# Mutating a minibinder against a Bacteroidota acyltransferase

The target, a Bacteroidota acyltransferase or one domain of it: MLKLCKKKFQSFADTAEIRPGVYVVGCSKISIGNRVAIRPGSMIHGMSDNLTTSIIIEDDVLLGSGVHMYVSNHCYDNPDIPIYDQGHYPSEPIIIRKGAWLGANVIVLPGVEIGANTVVAAGAVVTKSLPAKVVAGGVPAKIIKTIQNFQAENKG

The starting design, an 89-residue minibinder: MSLEELLEKYRREGPEKMTREEMELLIEYLEYYIEHPLQEIIFGKDPETGEDALQVREMTEEELEELIRMGGKEFAREVIEELKEVLNR

Computed backbone of the complex, before any changes:
Amino acid sequence: MLKLCKKKFQSFADTAEIRPGVYVVGCSKISIGNRVAIRPGSMIHGMSDNLTTSIIIEDDVLLGSGVHMYVSNHCYDNPDIPIYDQGHYPSEPIIIRKGAWLGANVIVLPGVEIGANTVVAAGAVVTKSLPAKVVAGGVPAKIIKTIQNFQAENKG
Amino acid sequence: MSLEELLEKYRREGPEKMTREEMELLIEYLEYYIEHPLQEIIFGKDPETGEDALQVREMTEEELEELIRMGGKEFAREVIEELKEVLNR
Repeated sequence: MLKLCKKKFQSFADTAEIRPGVYVVGCSKISIGNRVAIRPGSMIHGMSDNLTTSIIIEDDVLLGSGVHMYVSNHCYDNPDIPIYDQGHYPSEPIIIRKGAWLGANVIVLPGVEIGANTVVAAGAVVTKSLPAKVVAGGVPAKIIKTIQNFQAENKG
Repeated sequence: MSLEELLEKYRREGPEKMTREEMELLIEYLEYYIEHPLQEIIFGKDPETGEDALQVREMTEEELEELIRMGGKEFAREVIEELKEVLNR
């Protein structure tokens, strides 16, 4: 597994894992950091004609089961023809920054960056980038609160 | 290509008729089988996109029975050793 992933992924860290029940498309454009496990039910769709790197999952990102990431959307601008026949917008990258936690069944849409140490509640659909150190959830995901550092208050 | 397809090619044509990539992939599949005997890796083109895709899934009962009939982990180790020898010449 590890040797294959190191050859086929753009980057695949020594302690990264892909568990049973996972489907990954566009491996050569996906980077997976240390201590990241892709858990059962997850679909990581990094297919792109226009990106050198489509998906980055940085070190220490905690992913729940059933997480979906998509870098492409179908075009739908023309109401007079089937969406099937309208092609795709250019792919937009997904970046999950170091130490973030995505709960089970989170869906991440094209162009989303999830900031460092941010928590995304289970079942959320992330349609827009989230800053670091927040808790977000819902469909579409909204920021619920900022994660406070108790030591930061004491420095004041 | 699946493990079954690569093993069939190995058996019918031998390692001399396999590409370097095919031999390397078969080694990875058999190494994974040794560590996770109820599961398999599948690497190949996604039929919808044509992009390289990786899947990990449960072996079917038929696939598992066939590997056990061939000699299981010992057979896998023998094939790995042979393929590594061919790749190193």

The site had two main parts. The binder's second strand paired with the target's strand region, I18 to G26, through backbone hydrogen bonds, close to a target loop carrying M47 and D49. The binder's second helix lay against the target's N-terminal segment, where hydrophobic M1 and L4 sat among positively charged K3, K7 and K8.

All structures and outcomes described here were computed, not measured. Each trial mutated the working design, meaning the best binder up to that point.

## 1. Q39W + Q55V

Binder Q39, in the first strand, rested on target P20, and Q55, in the second, lay against target Y23. The Q39W + Q55V variant was predicted to bind worse and was dropped. It could not be placed reliably on the target, so its contacts were unknown. Bulky tryptophan may have fitted poorly, or valine may have been too short to cover the tyrosine.

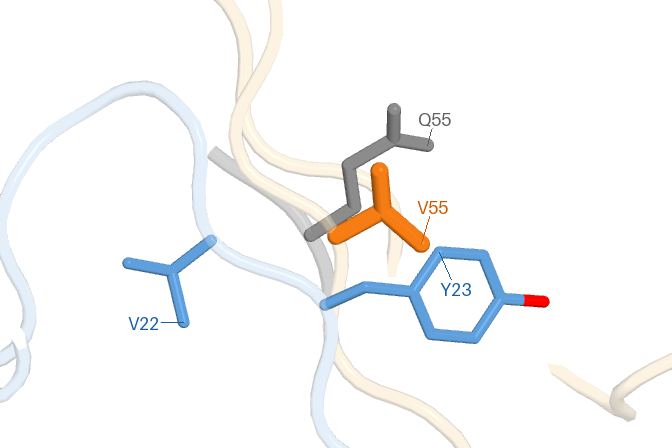
Q55V beside target V22 and Y23, with the old side chain in gray, the new one in orange and target residues in blue. The close-ups each come from a single predicted structure, whose polar contacts are dashed; the text follows the consensus of the predictions, so the two can differ.

## 2. R11G + I41Y + L54I + F75V

Binder I41 touched target M1, while L54 touched target I18 and paired with the backbone of target V24. Binder R11 and F75, both helical, made no lasting target contact. Predicted affinity was far lower, and the working design stayed. No dependable pose emerged. The interface mutations may have spoiled the fit, but glycine and valine also suit helices poorly and could have weakened the fold.

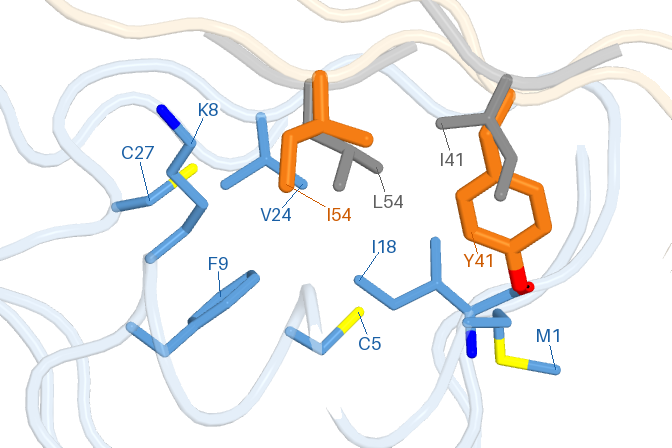
L54I and I41Y among target residues including M1, I18 and V24.

## 3. T19S + E40D

Neither T19, in a binder loop, nor E40, in the first strand, consistently touched the target. With T19S + E40D, much predicted affinity was lost, and both were discarded. The variant's placement was uncertain, and the contacts did not explain why such conservative changes cost so much.

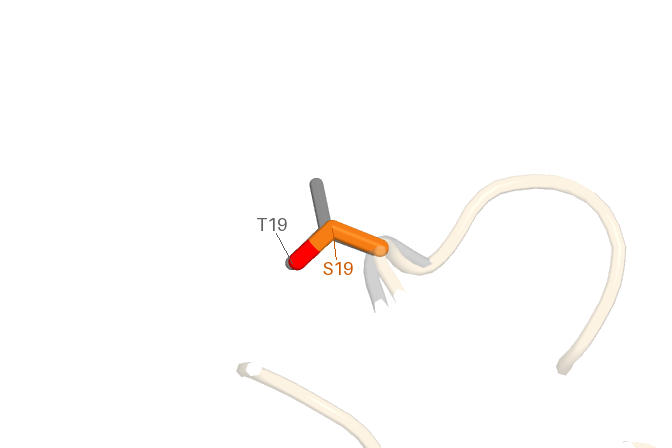
T19S, with the variant laid onto the working design's pose and no target residue near enough to draw.

## 4. E28A + A53E

In the binder's second helix, E28 touched target K3 and L4 and hydrogen-bonded to the backbone of target M1. Binder A53 nestled against target Y23 and V25. Modelled binding was severely impaired, and the pair was rejected. With no trustworthy pose, the cause remained a guess: glutamate may have crowded a largely hydrophobic spot, while alanine removed an acid near the target's lysines.

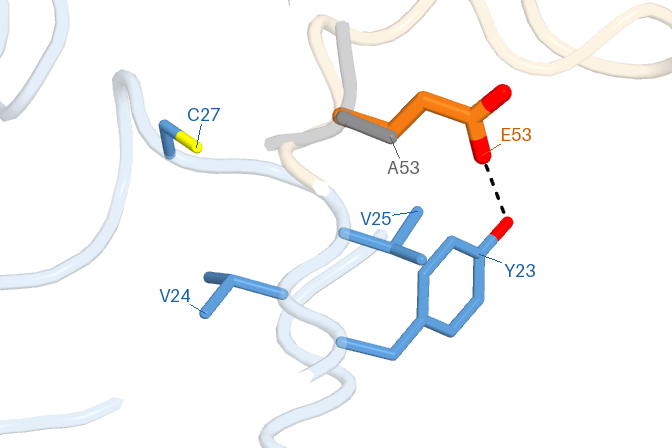
A53E beside target Y23, V24, V25 and C27.

## 5. Q39E + F43Y

In the binder's first strand, Q39 contacted target P20 and F43 contacted target K8. The Q39E + F43Y variant was predicted to bind better and became the working design. Both new residues kept the same partners, so the contacts left the gain unexplained. Tyrosine's hydroxyl may have suited the polar surroundings of the lysine, but neither mutation was tested alone.

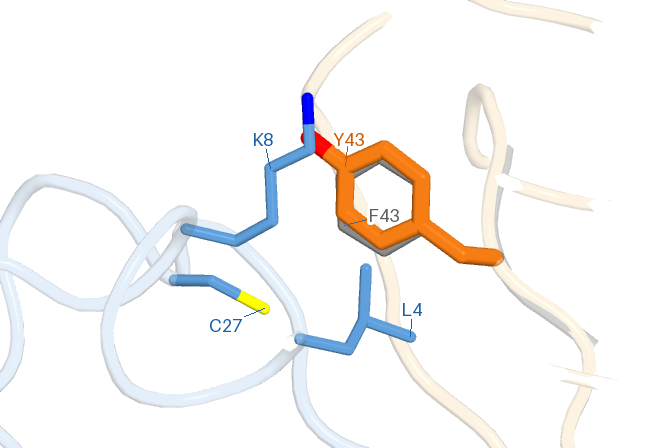
F43Y with target L4, K8 and C27.

## 6. E24R + E28D + E31A + R57Q

Binder E24 and E31 formed salt bridges with target K7 and K3, respectively. Binder E28 touched target K3 and L4, hydrogen-bonding to the latter's backbone, and R57 grazed target P20 and G21. Computed affinity was lower, so the set was dropped.

Binder D28 bridged to target K7 and I41 reached target L4, but R24 and A31 made no stable contact, and L54 left target I18. Binder Q57 still only grazed its neighbours. Removing acids opposite a lysine-rich helix plausibly outweighed the gains.

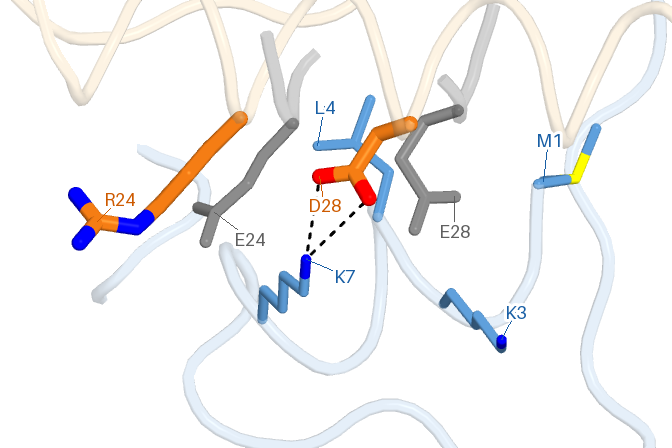
E28D and E24R facing target M1, K3, L4 and K7.

## 7. E28Y + I41L

Binder E28 lay against target K3 and L4, and I41 against target M1. With E28Y + I41L, predicted affinity was about the same, and the working design was retained. Binder Y28 kept the packing without the hydrogen bond, L41 touched both target M1 and L4, and E21 lost its salt bridge to target K8. Extra hydrophobic contact may have offset the polar losses.

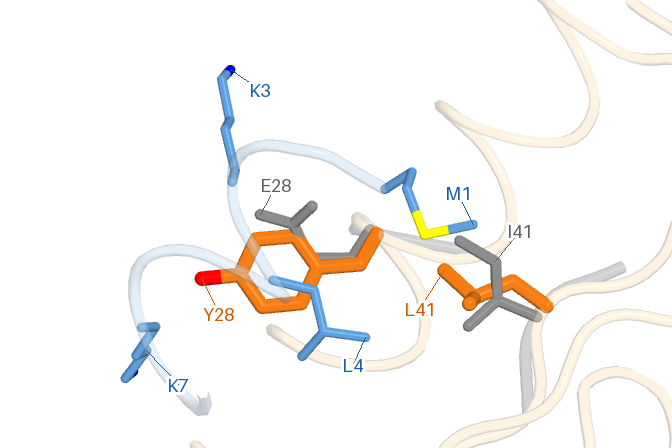
E28Y and I41L near target M1, K3, L4 and K7.

## 8. D52N + Q55I

In the binder's second strand, D52 paired with the backbone of target G26, and Q55 leaned on target Y23. Predicted binding was greatly impaired, and neither mutation was kept. The complex could not be modelled with confidence. The lost charge may have mattered, as may isoleucine's branched shape, which it shares with the valine tried at binder position 55 earlier.

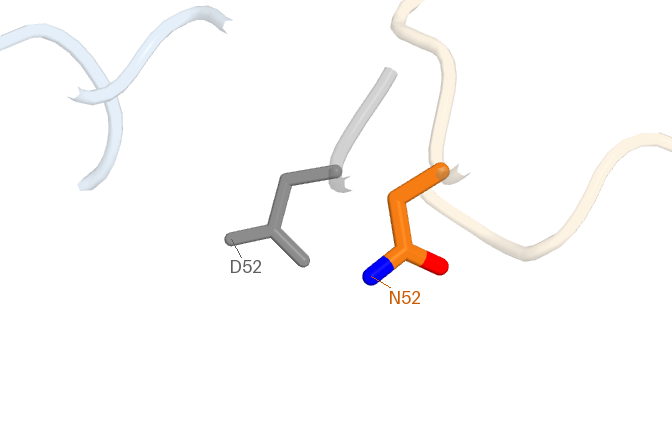
D52N, with no target residue close enough to show.

## 9. E28D + E51H

Binder E28 contacted target K3 and L4. Binder E51 rested on target M47 and, in the starting design, had sat near the like charge of target D49. The E28D + E51H variant was predicted to bind better and was carried forward.

Binder H51 touched target M47 and S48 and hydrogen-bonded to D49, plausibly replacing repulsion with attraction. The shorter D28 touched target L4 and formed a salt bridge with target K7. Binder Y29 and I41 also reached target L4, and Y32 shifted from target M1 to L2, although binder E21 and E24 lost their salt bridges.

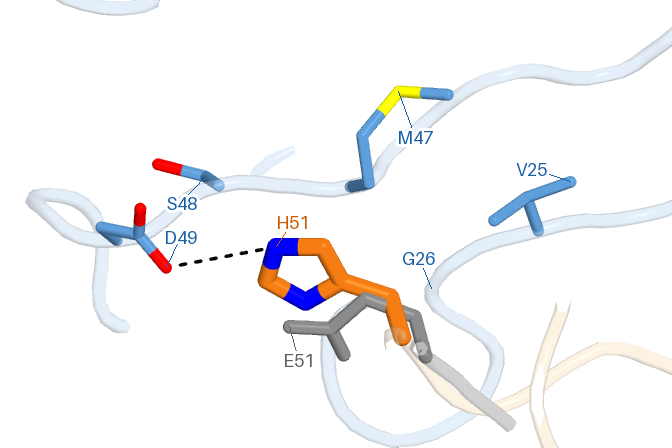
E51H with target V25, G26, M47, S48 and D49.

## 10. Y29L + V56P

Binder Y29 touched target L4. Binder V56 lay over target I18, R19 and P20 and made backbone hydrogen bonds with target G21 and V22. Expected affinity was far lower, and the variant was set aside.

Binder L29 only brushed target L4, and P56 lost the bond to target V22, though it, Y32 and I41 now touched target M1. Proline lacks the amide hydrogen that strand pairing uses, which probably contributed alongside the weaker helix packing.

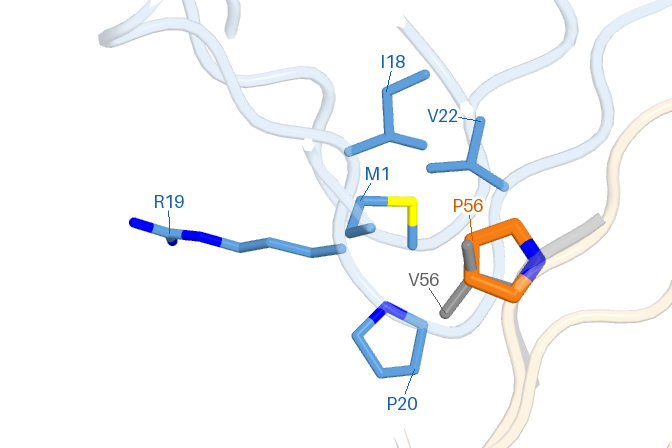
V56P against target M1, I18, R19, P20 and V22.

## 11. G44Q + E58F

Binder G44, in the first strand, had no regular target partner, while E58, in the second, touched target P20. With G44Q + E58F, predicted affinity was gained, and both joined the working design.

Binder F58 stayed on target P20, and Q44 remained out of contact. Binder L54 touched target I18, and Y32 and I41 met target M1, with Y32 leaving target L2. Aromatic rings stack well on proline, a likely benefit, though replacing glycine could also have steadied the strand.

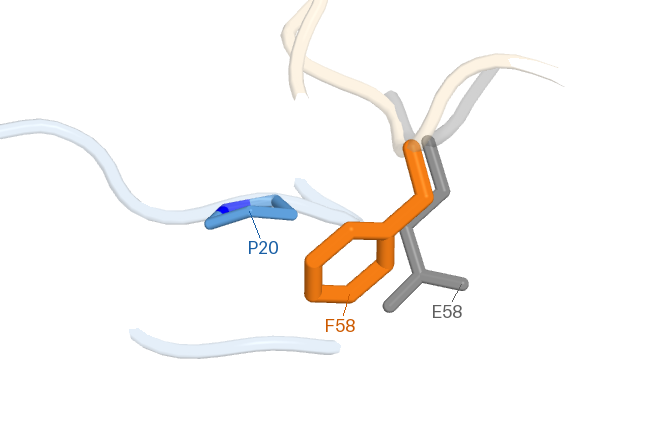
E58F beside target P20.

## 12. D28E + E39Q + Q55N + F58E

Binder D28 bridged to target K7, E39 and F58 contacted target P20, and Q55 touched target Y23. Modelled binding was impaired, so the working design stood.

Binder Q39 and N55 kept their partners, but E58 disengaged and E28 lost the bridge. Binder Y29 and I41 left target L4, and L54 left target I18. Salt bridges from binder E21 and E24 returned, but apparently could not make up for these losses.

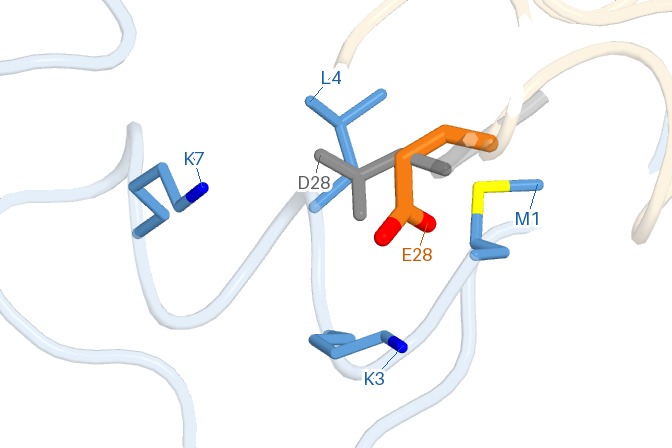
D28E opposite target M1, K3, L4 and K7.

## 13. D52V + R57F

Binder D52 now paired with target G26 and also hydrogen-bonded to the backbone of target C27 and S28. Binder R57 skimmed target P20 and G21. The D52V + R57F variant was predicted to bind far worse and was rejected. Its pose was unresolved. Valine's side chain cannot form hydrogen bonds, and this result and trial 8 together suggested a need for aspartate, although each included a second mutation.

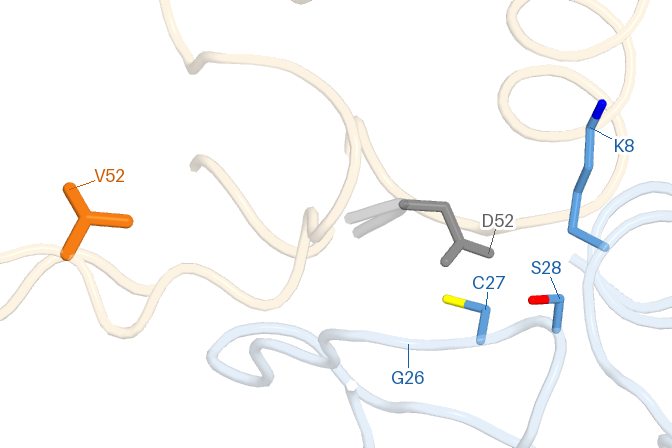
D52V near target K8, G26, C27 and S28, with the variant laid onto the working design's pose.

## 14. D28E + H51E

Binder D28 formed a salt bridge with target K7, and H51 hydrogen-bonded to target D49. With both returned to glutamate, computed affinity was lower, and the reversal was not kept.

Binder E51 again faced the negative charge of target D49. Binder E28 lost the bridge, E31 lost its own to target K3, and Y29 and I41 left target L4, while E21 and E24 regained their bridges. This supported the pair from trial 9 without separating their contributions.

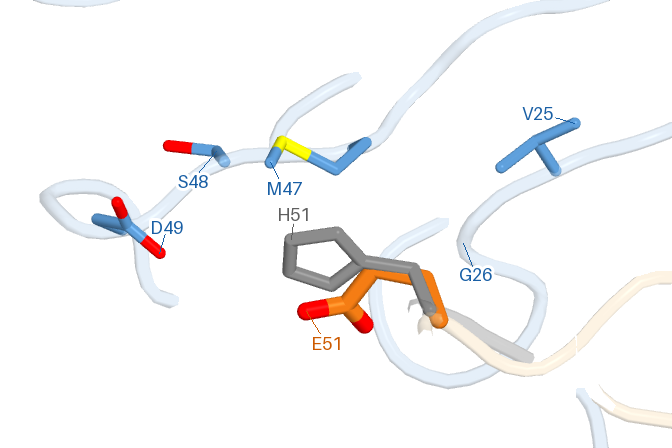
H51E with target V25, G26, M47, S48 and D49.

## 15. L38R + K45P + M59F + K84E

Binder L38 and M59, in loops, and K45, in the first strand, had no persistent target contacts. K84, in the binder's fourth helix, sat near the like charge of target K3. Predicted affinity rose with these mutations, and all were kept.

None of the new residues steadily touched the target, though binder Y43 gained contact with target C27. Relief of charge repulsion was a plausible cause, but changes in the binder's own shape could also have helped.

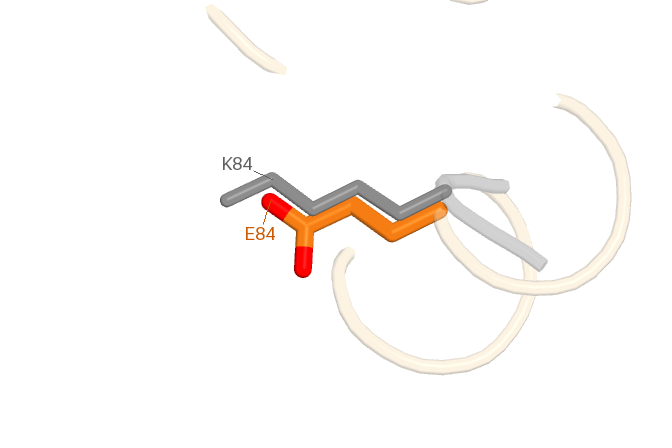
K84E, with no target residue within drawing range.

## The final design

Trial 15 gave the best design overall, predicted to bind far better than the start, with a confidently modelled interface. It carried E28D + L38R + Q39E + F43Y + G44Q + K45P + E51H + E58F + M59F + K84E.

Its sequence: MSLEELLEKYRREGPEKMTREEMELLIDYLEYYIEHPREEIIYQPDPETGHDALQVRFFTEEELEELIRMGGKEFAREVIEELEEVLNR

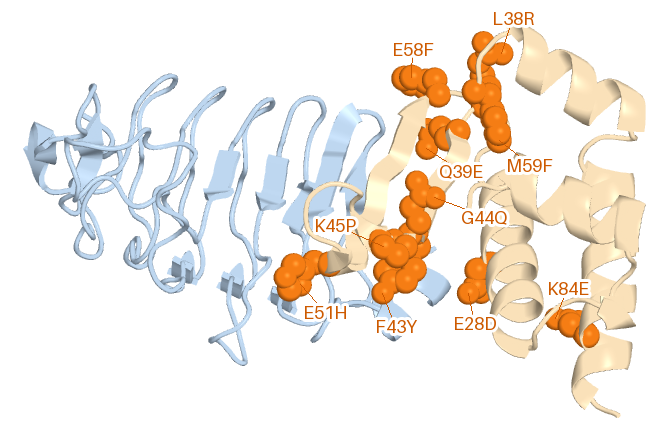
The final complex, with the target in pale blue, the binder in pale orange and side chains that differ from the start as orange spheres.

## What this target wanted from a binder

Because mutations always came in groups, preferences at single positions remained inferences. The predictions favored a second strand paired to the target backbone through binder positions 52, 54 and 56. Along it, they favored histidine at 51 for target D49, aspartate at 52 for the backbone of target C27 and S28, and small alanine at 53 and glutamine at 55 against target Y23. Hydrophobic L54 and V56 covered target I18, and aromatic F58 joined E39 on target P20.

At the target's N-terminal helix, the predictions favored binder acids D28 and E31 opposite target K7 and K3, with binder L25, Y29 and I41 around target L4, Y32 on target M1 and Y43 on target K8. They argued against proline at binder position 56, an acid at 51 or 53, replacing D52 or Q55, and positive charge facing the target's lysines.